# Replacements in a minibinder against a Cognatishimia WGR domain-containing protein

The target is a WGR domain-containing protein from Cognatishimia.

Target sequence, possibly a single domain of the protein: MAVCLLYQRRKARRPRFYRVEIAYDLFDNVAVLSEWGIAGGKASEARTTFSNLREASLEADRRRRRAQRKGYARFDRAVALI

Starting binder sequence: SKIDTLKEILEKYPDIPDHIELVIRLAIAYIEAHGGSESSPEVKEAITTAFEAFNSWLDKINN

Predicted structure:
């Protein structure tokens, strides 16, 4: 069960994407997963787990702020991923 | 119902901070995945965290 926000930075030929996701895992931990790269290309990933949702949401916000500072803008609404 | 309230928040507050939107949408997704049941501990945590984050933000922007 996961929810994500998708951000994009457009360039002349190939836009870059940034995705941040929050999900519960099997042991009541909460994971923050980010994924980024050139659309249609290989992606980089980072995953960090927390003991509660509050800490996870704060980390997701930190990653989001860093991406927006680099010029990424919200591309869509949050989407539930099952 | 709490799921309807959470959905209304998303409609009424389009400028809600992204990290609060994430938590609200997670709460909605968990309720729906449990057939509308709010009895499981993870669903309760998600609902509580979502309302707490929203109410805190709402208080800041109204004061």
């Amino acid at each position: 069960m996961a929810v994500c926000l998708l951000y994009q930075r457009r360039k002349a030929r190939r836009p870059r994407f940034y995705r941040v996701e929050i999900a519960y895992d099997l042991f009541d931990n909460v994971a923050v997963l980010s994924e980024w790269g050139i659309a249609g290309g290989k992606a980089s990933e980072a995953r960090t787990t927390f003991s509660n949702l509050r800490e996870a949401s704060l980390e997701a916000d930190r990653r989001r702020r860093r991406a927006q500072r680099k010029g990424y803008a919200r591309f869509d609404r949050a989407v539930a991923l099952i | 119902s709490k799921i309807d309230t959470l959905k209304e928040i998303l409609e009424k507050y389009p400028d809600i901070p992204d990290h609060i939107e994430l938590v609200i949408r997670l709460a909605i997704a968990y309720i729906e995945a449990h057939g509308g049941s709010e009895s499981s501990p993870e669903v309760k945590e998600a609902i509580t965290t979502a309302f707490e984050a929203f109410n805190s933000w709402l208080d800041k922007i109204n004061n």

Every structure and every effect on binding described here is a computational prediction, and none has been measured in an experiment.

## Round 1: p.His19Lys

With p.His19Lys, the binder is predicted to bind worse than the starting design. His19, in the binder's second helix, rests against Asp61 on a target helix. Lysine might be expected to pair with that acidic side chain, but the variant cannot be placed reliably on the target, so its contacts offer no explanation. The starting design remains the current lead.

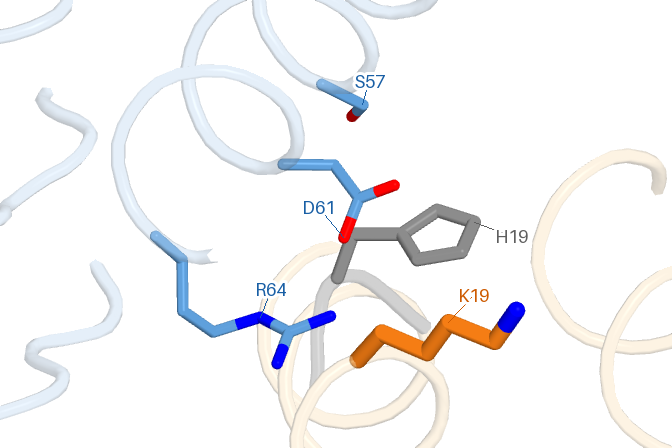
Close-up of p.His19Lys, with the old side chain in gray, the new one in orange, and target Ser57, Asp61 and Arg64 in blue. Throughout, dashed lines are the polar contacts of just the one model drawn; a bond that most other predictions lack is treated as absent in the text.

## Round 2: p.Tyr30Glu

The replacement p.Tyr30Glu greatly improves predicted binding. Tyr30, also in helix 2, lies against target Met1 and Tyr24. Glutamate keeps those neighbors and adds a hydrogen bond to the backbone of Met1, while binder Leu26 comes into contact with the same methionine. The aromatic ring thus appears dispensable, and the likely advantage is a carboxylate that helps hold the first residue of the target chain against the binder. This variant becomes the current lead.

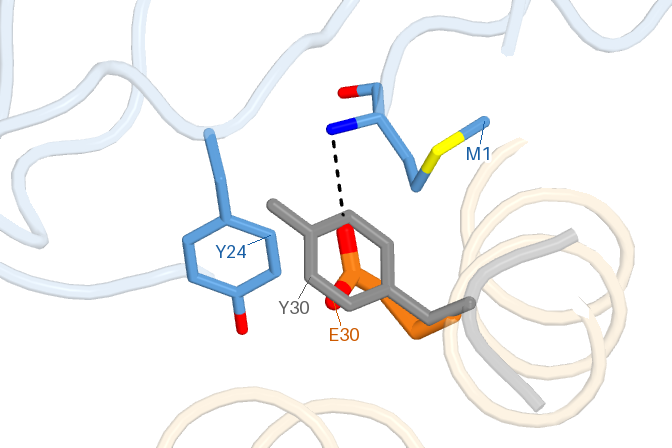
The p.Tyr30Glu site with target Met1 and Tyr24.

## Round 3: p.Ser56Glu

Adding p.Ser56Glu gives a design that is predicted to bind better. At this stage, neither serine nor glutamate at this helix 3 position touches the target consistently. The only new contact lies elsewhere, between binder His19 and target Ser57. Glutamate favors a helix more than serine does and adds negative charge, either of which might help, but the contacts do not establish a cause. Glu56 is carried forward with Glu30.

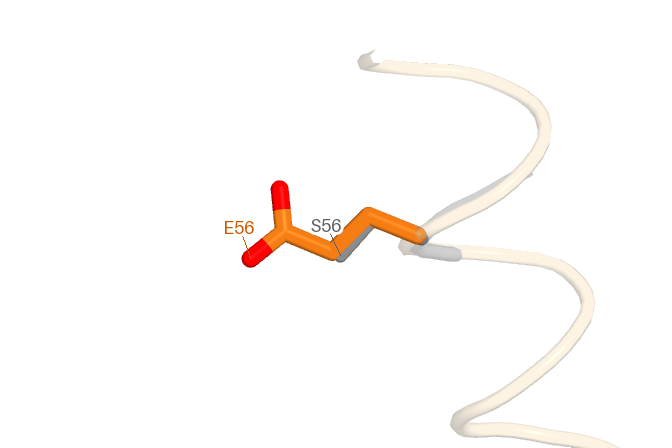
The p.Ser56Glu site, with no target residue near enough to be drawn.

## Round 4: p.Ala46Val

Predicted binding is sharply reduced by p.Ala46Val. Ala46, in helix 3, only grazes target Tyr24 and Leu53, and the valine variant has no dependable modelled arrangement on the target. Valine branches close to the backbone and suits helices less well than alanine, so crowding or a disturbed helix is plausible, though neither can be confirmed. The current lead keeps Ala46.

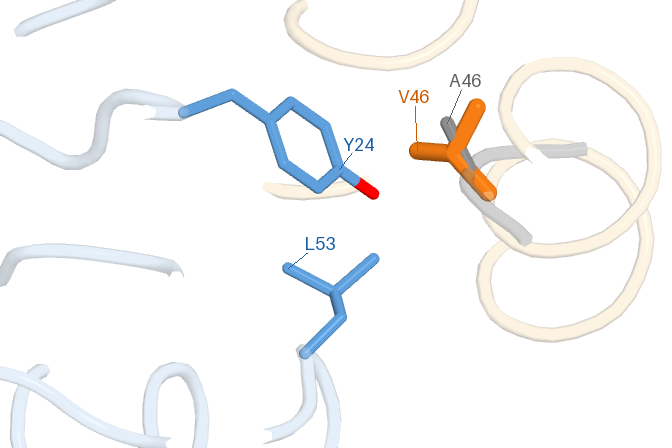
Target Tyr24 and Leu53 beside the binder's p.Ala46Val replacement.

## Round 5: p.Ala46Leu

The p.Ala46Leu variant is predicted to bind far worse than the current lead. In principle, leucine could turn alanine's light contact with target Tyr24 and Leu53 into fuller hydrophobic packing, but the position of the binder again becomes uncertain. Because leucine is well suited to helices, a shortage of space is the simpler inference covering both it and valine. The replacement is dropped.

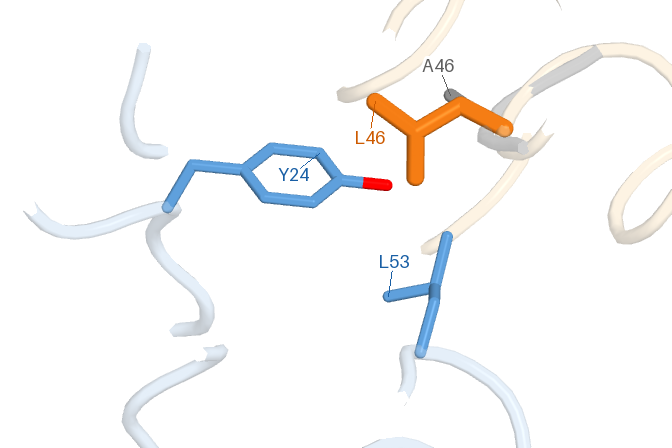
The p.Ala46Leu variant laid onto the earlier design's pose, with target Tyr24 and Leu53.

## Round 6: p.Ala29Ile

A large reduction in predicted binding follows p.Ala29Ile. Both side chains touch target Met1 from helix 2, so the contact differences lie elsewhere. Binder Leu26 loses Met1, binder Asp18 no longer packs against target Arg74, and binder His19 trades its packing against target Ser57 for a backbone hydrogen bond. Changes spread this far along the helix suggest that the bulkier, branched residue alters how it sits on the target. Ala29 is retained.

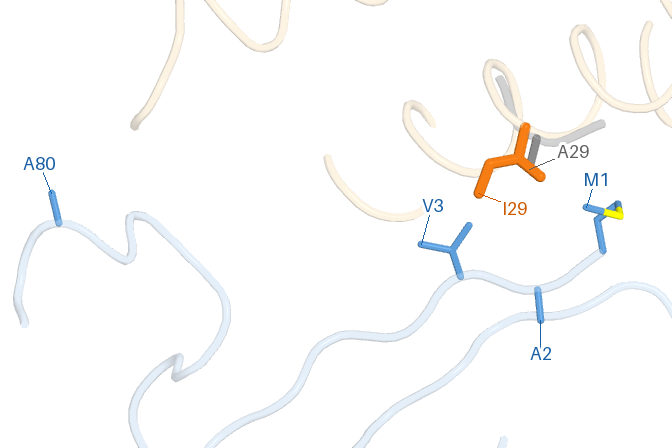
The p.Ala29Ile site with target Met1, Ala2, Val3 and Ala80.

## Round 7: p.Glu30Val

With p.Glu30Val, the design is predicted to bind much worse. Valine still meets target Met1 and Tyr24, but its side chain cannot form glutamate's hydrogen bond to the Met1 backbone. Binder Glu42 also loses its backbone hydrogen bond to target Tyr24, and binder His19 loses contact with target Ser57. Tyrosine and valine both supply packing without the bond to Met1, and both fare far worse than glutamate, which points to the polar interaction as the valuable feature. Glu30 stays.

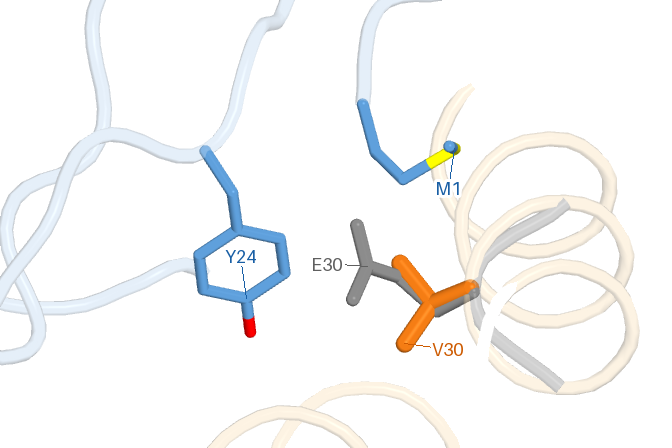
Close-up of p.Glu30Val next to target Met1 and Tyr24.

## Round 8: p.Ala46Gly

The replacement p.Ala46Gly strongly reduces predicted binding. Like alanine, glycine makes only marginal contact with target Tyr24 and Leu53. Elsewhere, binder Glu30 loses its hydrogen bond to target Met1, and binder His19 and Arg25 separate from target Ser57 and Val3, respectively. New packing and a hydrogen bond between binder Glu21 and target Ala78 evidently do not compensate.

Glycine may loosen helix 3 or leave a small cavity. Alanine, which is kept, seems to give structural support without the bulk of valine or leucine.

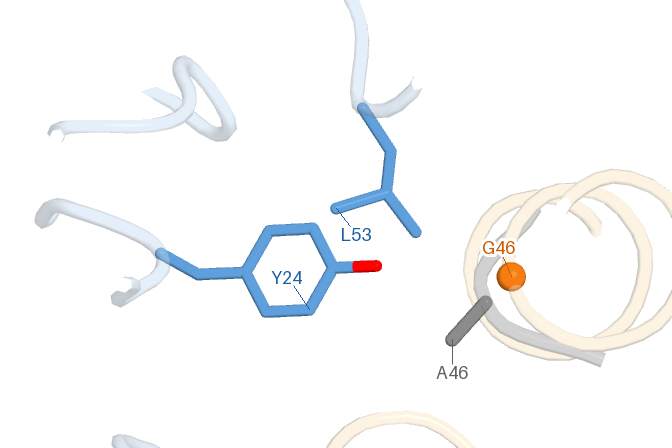
The p.Ala46Gly site with target Tyr24 and Leu53.

## Round 9: p.Ala53Leu

Predicted binding is improved by p.Ala53Leu. The binder's Ala53, in helix 3, has no persistent partner on the target, whereas leucine reaches just far enough to brush target Arg54 and Ser57. The neighboring binder residue, Glu52, gains a salt bridge with Arg54. Since leucine's own contact is light, part of the benefit may come from settling this stretch of helix beside the arginine. The variant, carrying Glu30, Leu53 and Glu56, becomes the current lead.

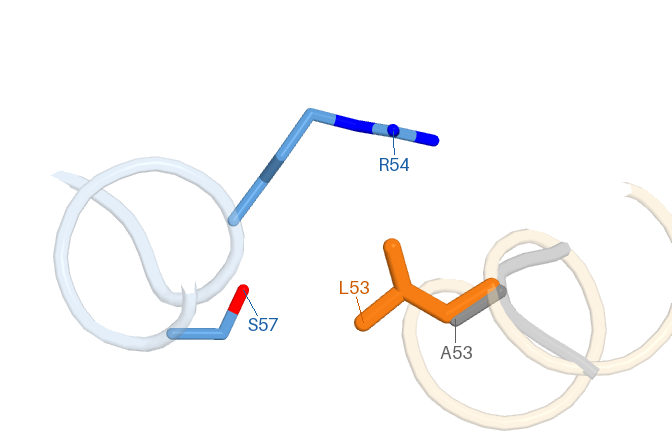
The binder's p.Ala53Leu replacement with target Arg54 and Ser57.

## Round 10: p.Leu26Phe

The p.Leu26Phe variant is predicted to bind worse. Leu26 projects from helix 2 into a hydrophobic patch formed by target Met1, Val3, Tyr24 and Leu53. Phenylalanine keeps most of this patch and extends to target Ile22 and Ala23, but gives up Met1. Reaching farther along the target strand therefore brings no net benefit, perhaps because the flat ring fits less well or because contact with Met1 matters more. Leu26 is kept.

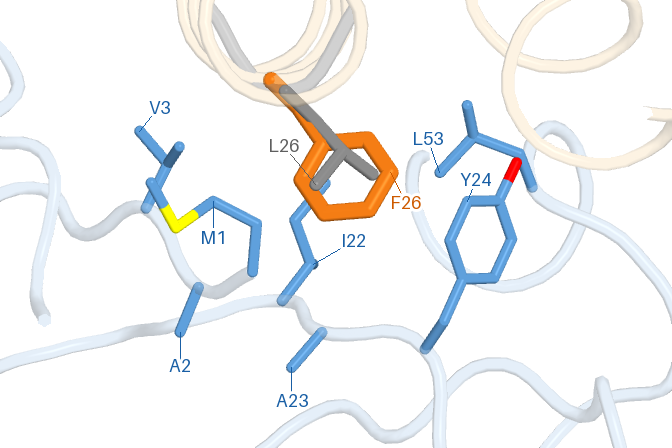
The p.Leu26Phe site among target Met1, Ala2, Val3, Ile22, Ala23, Tyr24 and Leu53.

## Round 11: p.Thr48Ser

Predicted binding is essentially unchanged by p.Thr48Ser. Neither residue engages the target in a sustained way from this position in helix 3. The replacement preserves the hydroxyl and removes only a methyl group, a change that the interface appears not to sense. The current lead continues with Thr48.

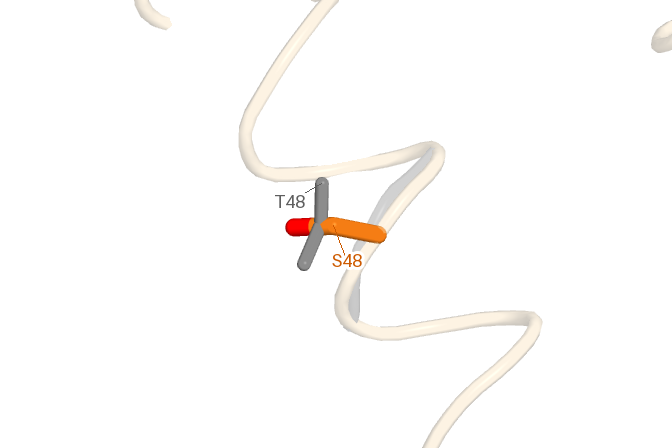
Close-up of p.Thr48Ser, with no target residue close enough to show.

## Round 12: p.Glu52Asp

With p.Glu52Asp, the design is predicted to bind about as well as the current lead. Glu52 in helix 3 forms a salt bridge with target Arg54, while the shorter aspartate only just reaches that residue. The bridge itself thus seems dispensable, at least while a negative charge remains nearby, and it is unlikely to be the whole explanation for the gain in round 9. Glu52 is retained.

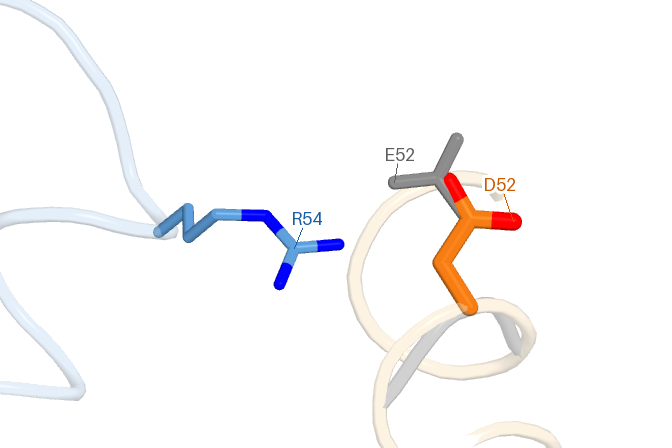
The p.Glu52Asp site beside target Arg54.

## Round 13: p.Glu42Arg

The charge reversal p.Glu42Arg leaves predicted binding about the same. Glu42, in helix 3, lies against target Tyr24 and makes a backbone hydrogen bond to it, but sits near the similarly charged target Asp28. Arginine preserves the Tyr24 interactions, forms a salt bridge with Asp28 and adds a hydrogen bond to the backbone of target Asp25.

These favorable-looking contacts do not account for the neutral outcome. The cost of ordering a long side chain and stripping water from it may offset them. The replacement is not carried forward.

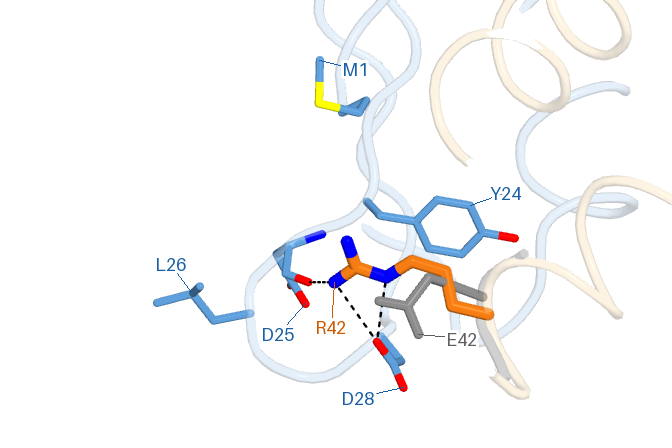
The p.Glu42Arg site with target Met1, Tyr24, Asp25, Leu26 and Asp28.

## Round 14: p.Glu45Leu

Predicted binding is reduced by p.Glu45Leu. From helix 3, Glu45 lies against target Tyr24 and Leu53, hydrogen bonding to the tyrosine and to the leucine's backbone. A leucine side chain cannot make those bonds, and here it maintains no lasting contact with the target at all. Although the surroundings are largely hydrophobic, the site appears to favor a side chain that can also satisfy their polar groups. Glu45 stays in the current lead.

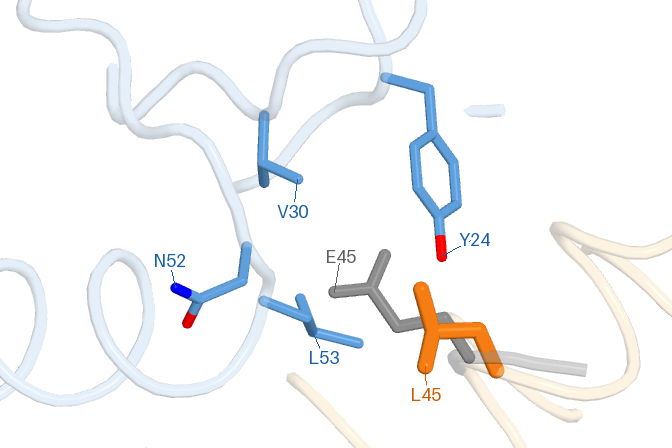
Target Tyr24, Val30, Asn52 and Leu53 around the binder's p.Glu45Leu replacement.

## Round 15: p.Glu21Ile

The design carrying p.Glu21Ile is predicted to bind worse. Glu21, in helix 2, forms a salt bridge with Arg74 in a target loop. Isoleucine removes the charge and makes only glancing contact with target Leu5 and Arg74. So little nonpolar contact is probably a poor exchange for the ion pair, and the replacement is set aside.

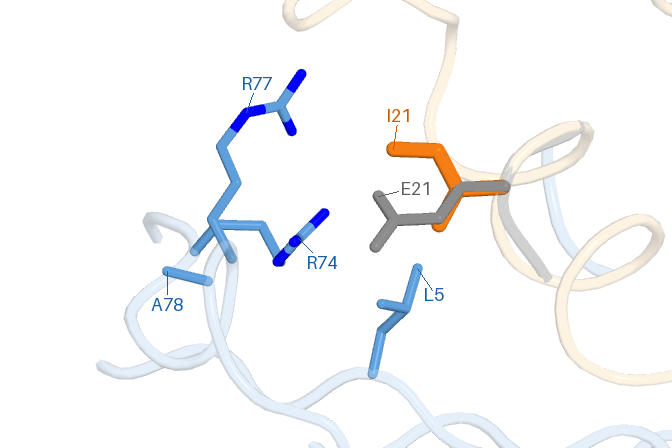
The p.Glu21Ile site with target Leu5, Arg74, Arg77 and Ala78.

## Round 16: p.Arg25Lys

No appreciable change in predicted binding accompanies p.Arg25Lys. Arg25 in helix 2 leans against target Val3 and Ala78, and lysine does the same, although its positive charge comes close to target Arg74. The position seems to contribute through the packing of a long side chain, with no particular need for arginine's guanidinium group. The current lead keeps Arg25.

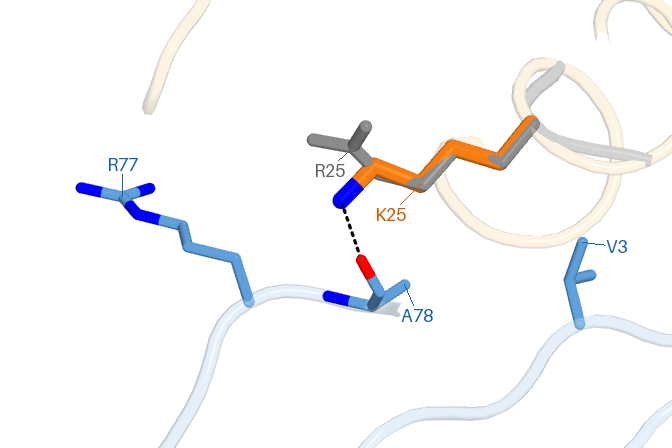
Close-up of p.Arg25Lys with target Val3, Arg77 and Ala78.

## Round 17: p.Leu26Val

The replacement p.Leu26Val reduces predicted binding. The shorter valine retains target Val3, Tyr24 and Leu53 and picks up Ile22, but no longer reaches Met1. Binder Glu30 and Ala33 also lose contact with Met1, including the hydrogen bond from Glu30 to its backbone. Both a larger and a smaller residue at position 26 forfeit this methionine, which suggests that leucine has a shape suited to keeping it in place. Leu26 remains.

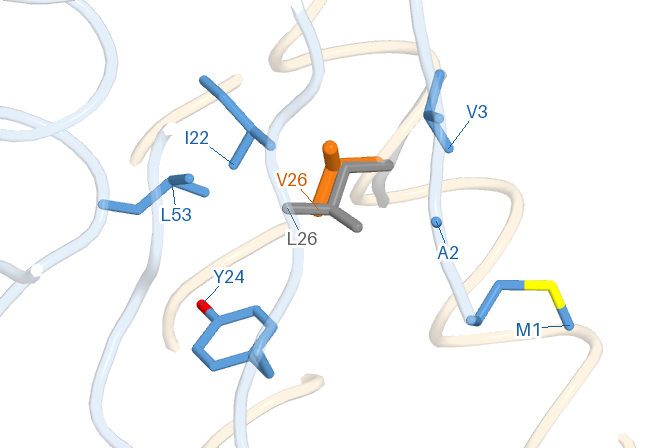
The p.Leu26Val site among target Met1, Ala2, Val3, Ile22, Tyr24 and Leu53.

## Round 18: p.Glu21Phe

With p.Glu21Phe, the binder is predicted to bind worse than the current lead. The ring settles against target Leu5, Arg77 and Ala78, but glutamate's salt bridge with target Arg74 is gone. Binder Asp18 gains a salt bridge with target Arg77, and binder Glu45 exchanges packing against target Tyr24 for Asn52. Phenylalanine makes fuller contact than isoleucine and still falls short, so the missing charge pair with Arg74 is the likeliest shared cause. Glu21 is kept.

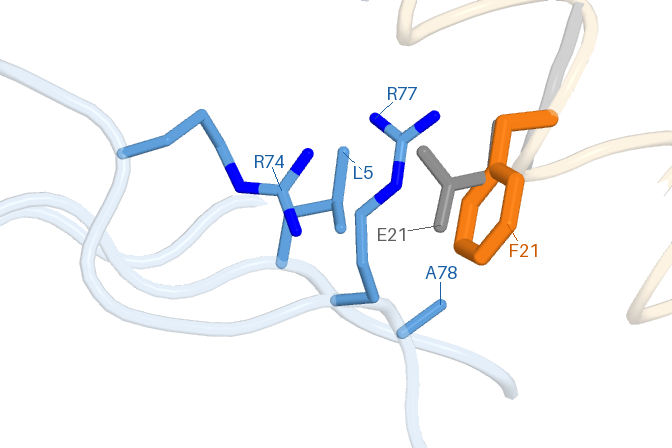
Target Leu5, Arg74, Arg77 and Ala78 around the binder's p.Glu21Phe replacement.

## The best design and what the target favors

The best design overall is the lead from round 9, which combines p.Tyr30Glu, p.Ala53Leu and p.Ser56Glu. It is predicted to bind far better than the starting design, and its interface is modelled with confidence.

Final binder sequence: SKIDTLKEILEKYPDIPDHIELVIRLAIAEIEAHGGSESSPEVKEAITTAFELFNEWLDKINN

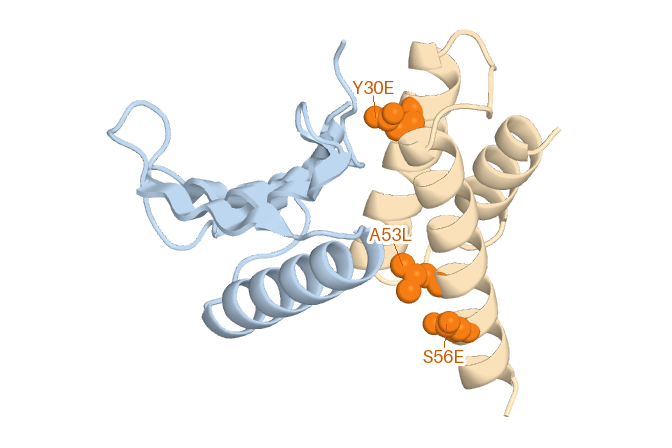
The whole final complex, with the target in pale blue, the binder in pale orange and the side chains that differ from the start as orange spheres.

The predictions favor a hydrophobic center on helix 2, bordered by well-placed polar residues. Binder Leu22 covers target Val3, Cys4, Leu5 and Ile22, and binder Val23 meets target Leu53, although neither position is varied here. Binder Leu26, Ala29, Glu30 and Ala33 gather around target Met1. In this group, the preferred side chains are leucine at 26, a small alanine at 29 and, at 30, a glutamate able to hydrogen bond to the methionine's backbone. Toward the other end of the helix, binder Asp18 and Glu21 pair with target Arg74, and His19, which hydrogen bonds to target Asp61 in the final model, is favored over lysine.

On helix 3, the predictions favor glutamate at 45 for its hydrogen bonds, alanine at 46, leucine at 53 and glutamate at 56. In the final model, binder Glu56 joins Glu52 in forming salt bridges with target Arg54, and binder Thr49 rests against target Leu53 and Arg54. There is some latitude, since lysine at binder position 25, arginine at 42, serine at 48 and aspartate at 52 each leave predicted binding about the same.

The changes that the predictions disfavor are adding bulk at binder position 29 or 46, placing glycine at 46, making Leu26 larger or smaller, and exchanging the carboxylates at 21, 30 or 45 for hydrophobic side chains.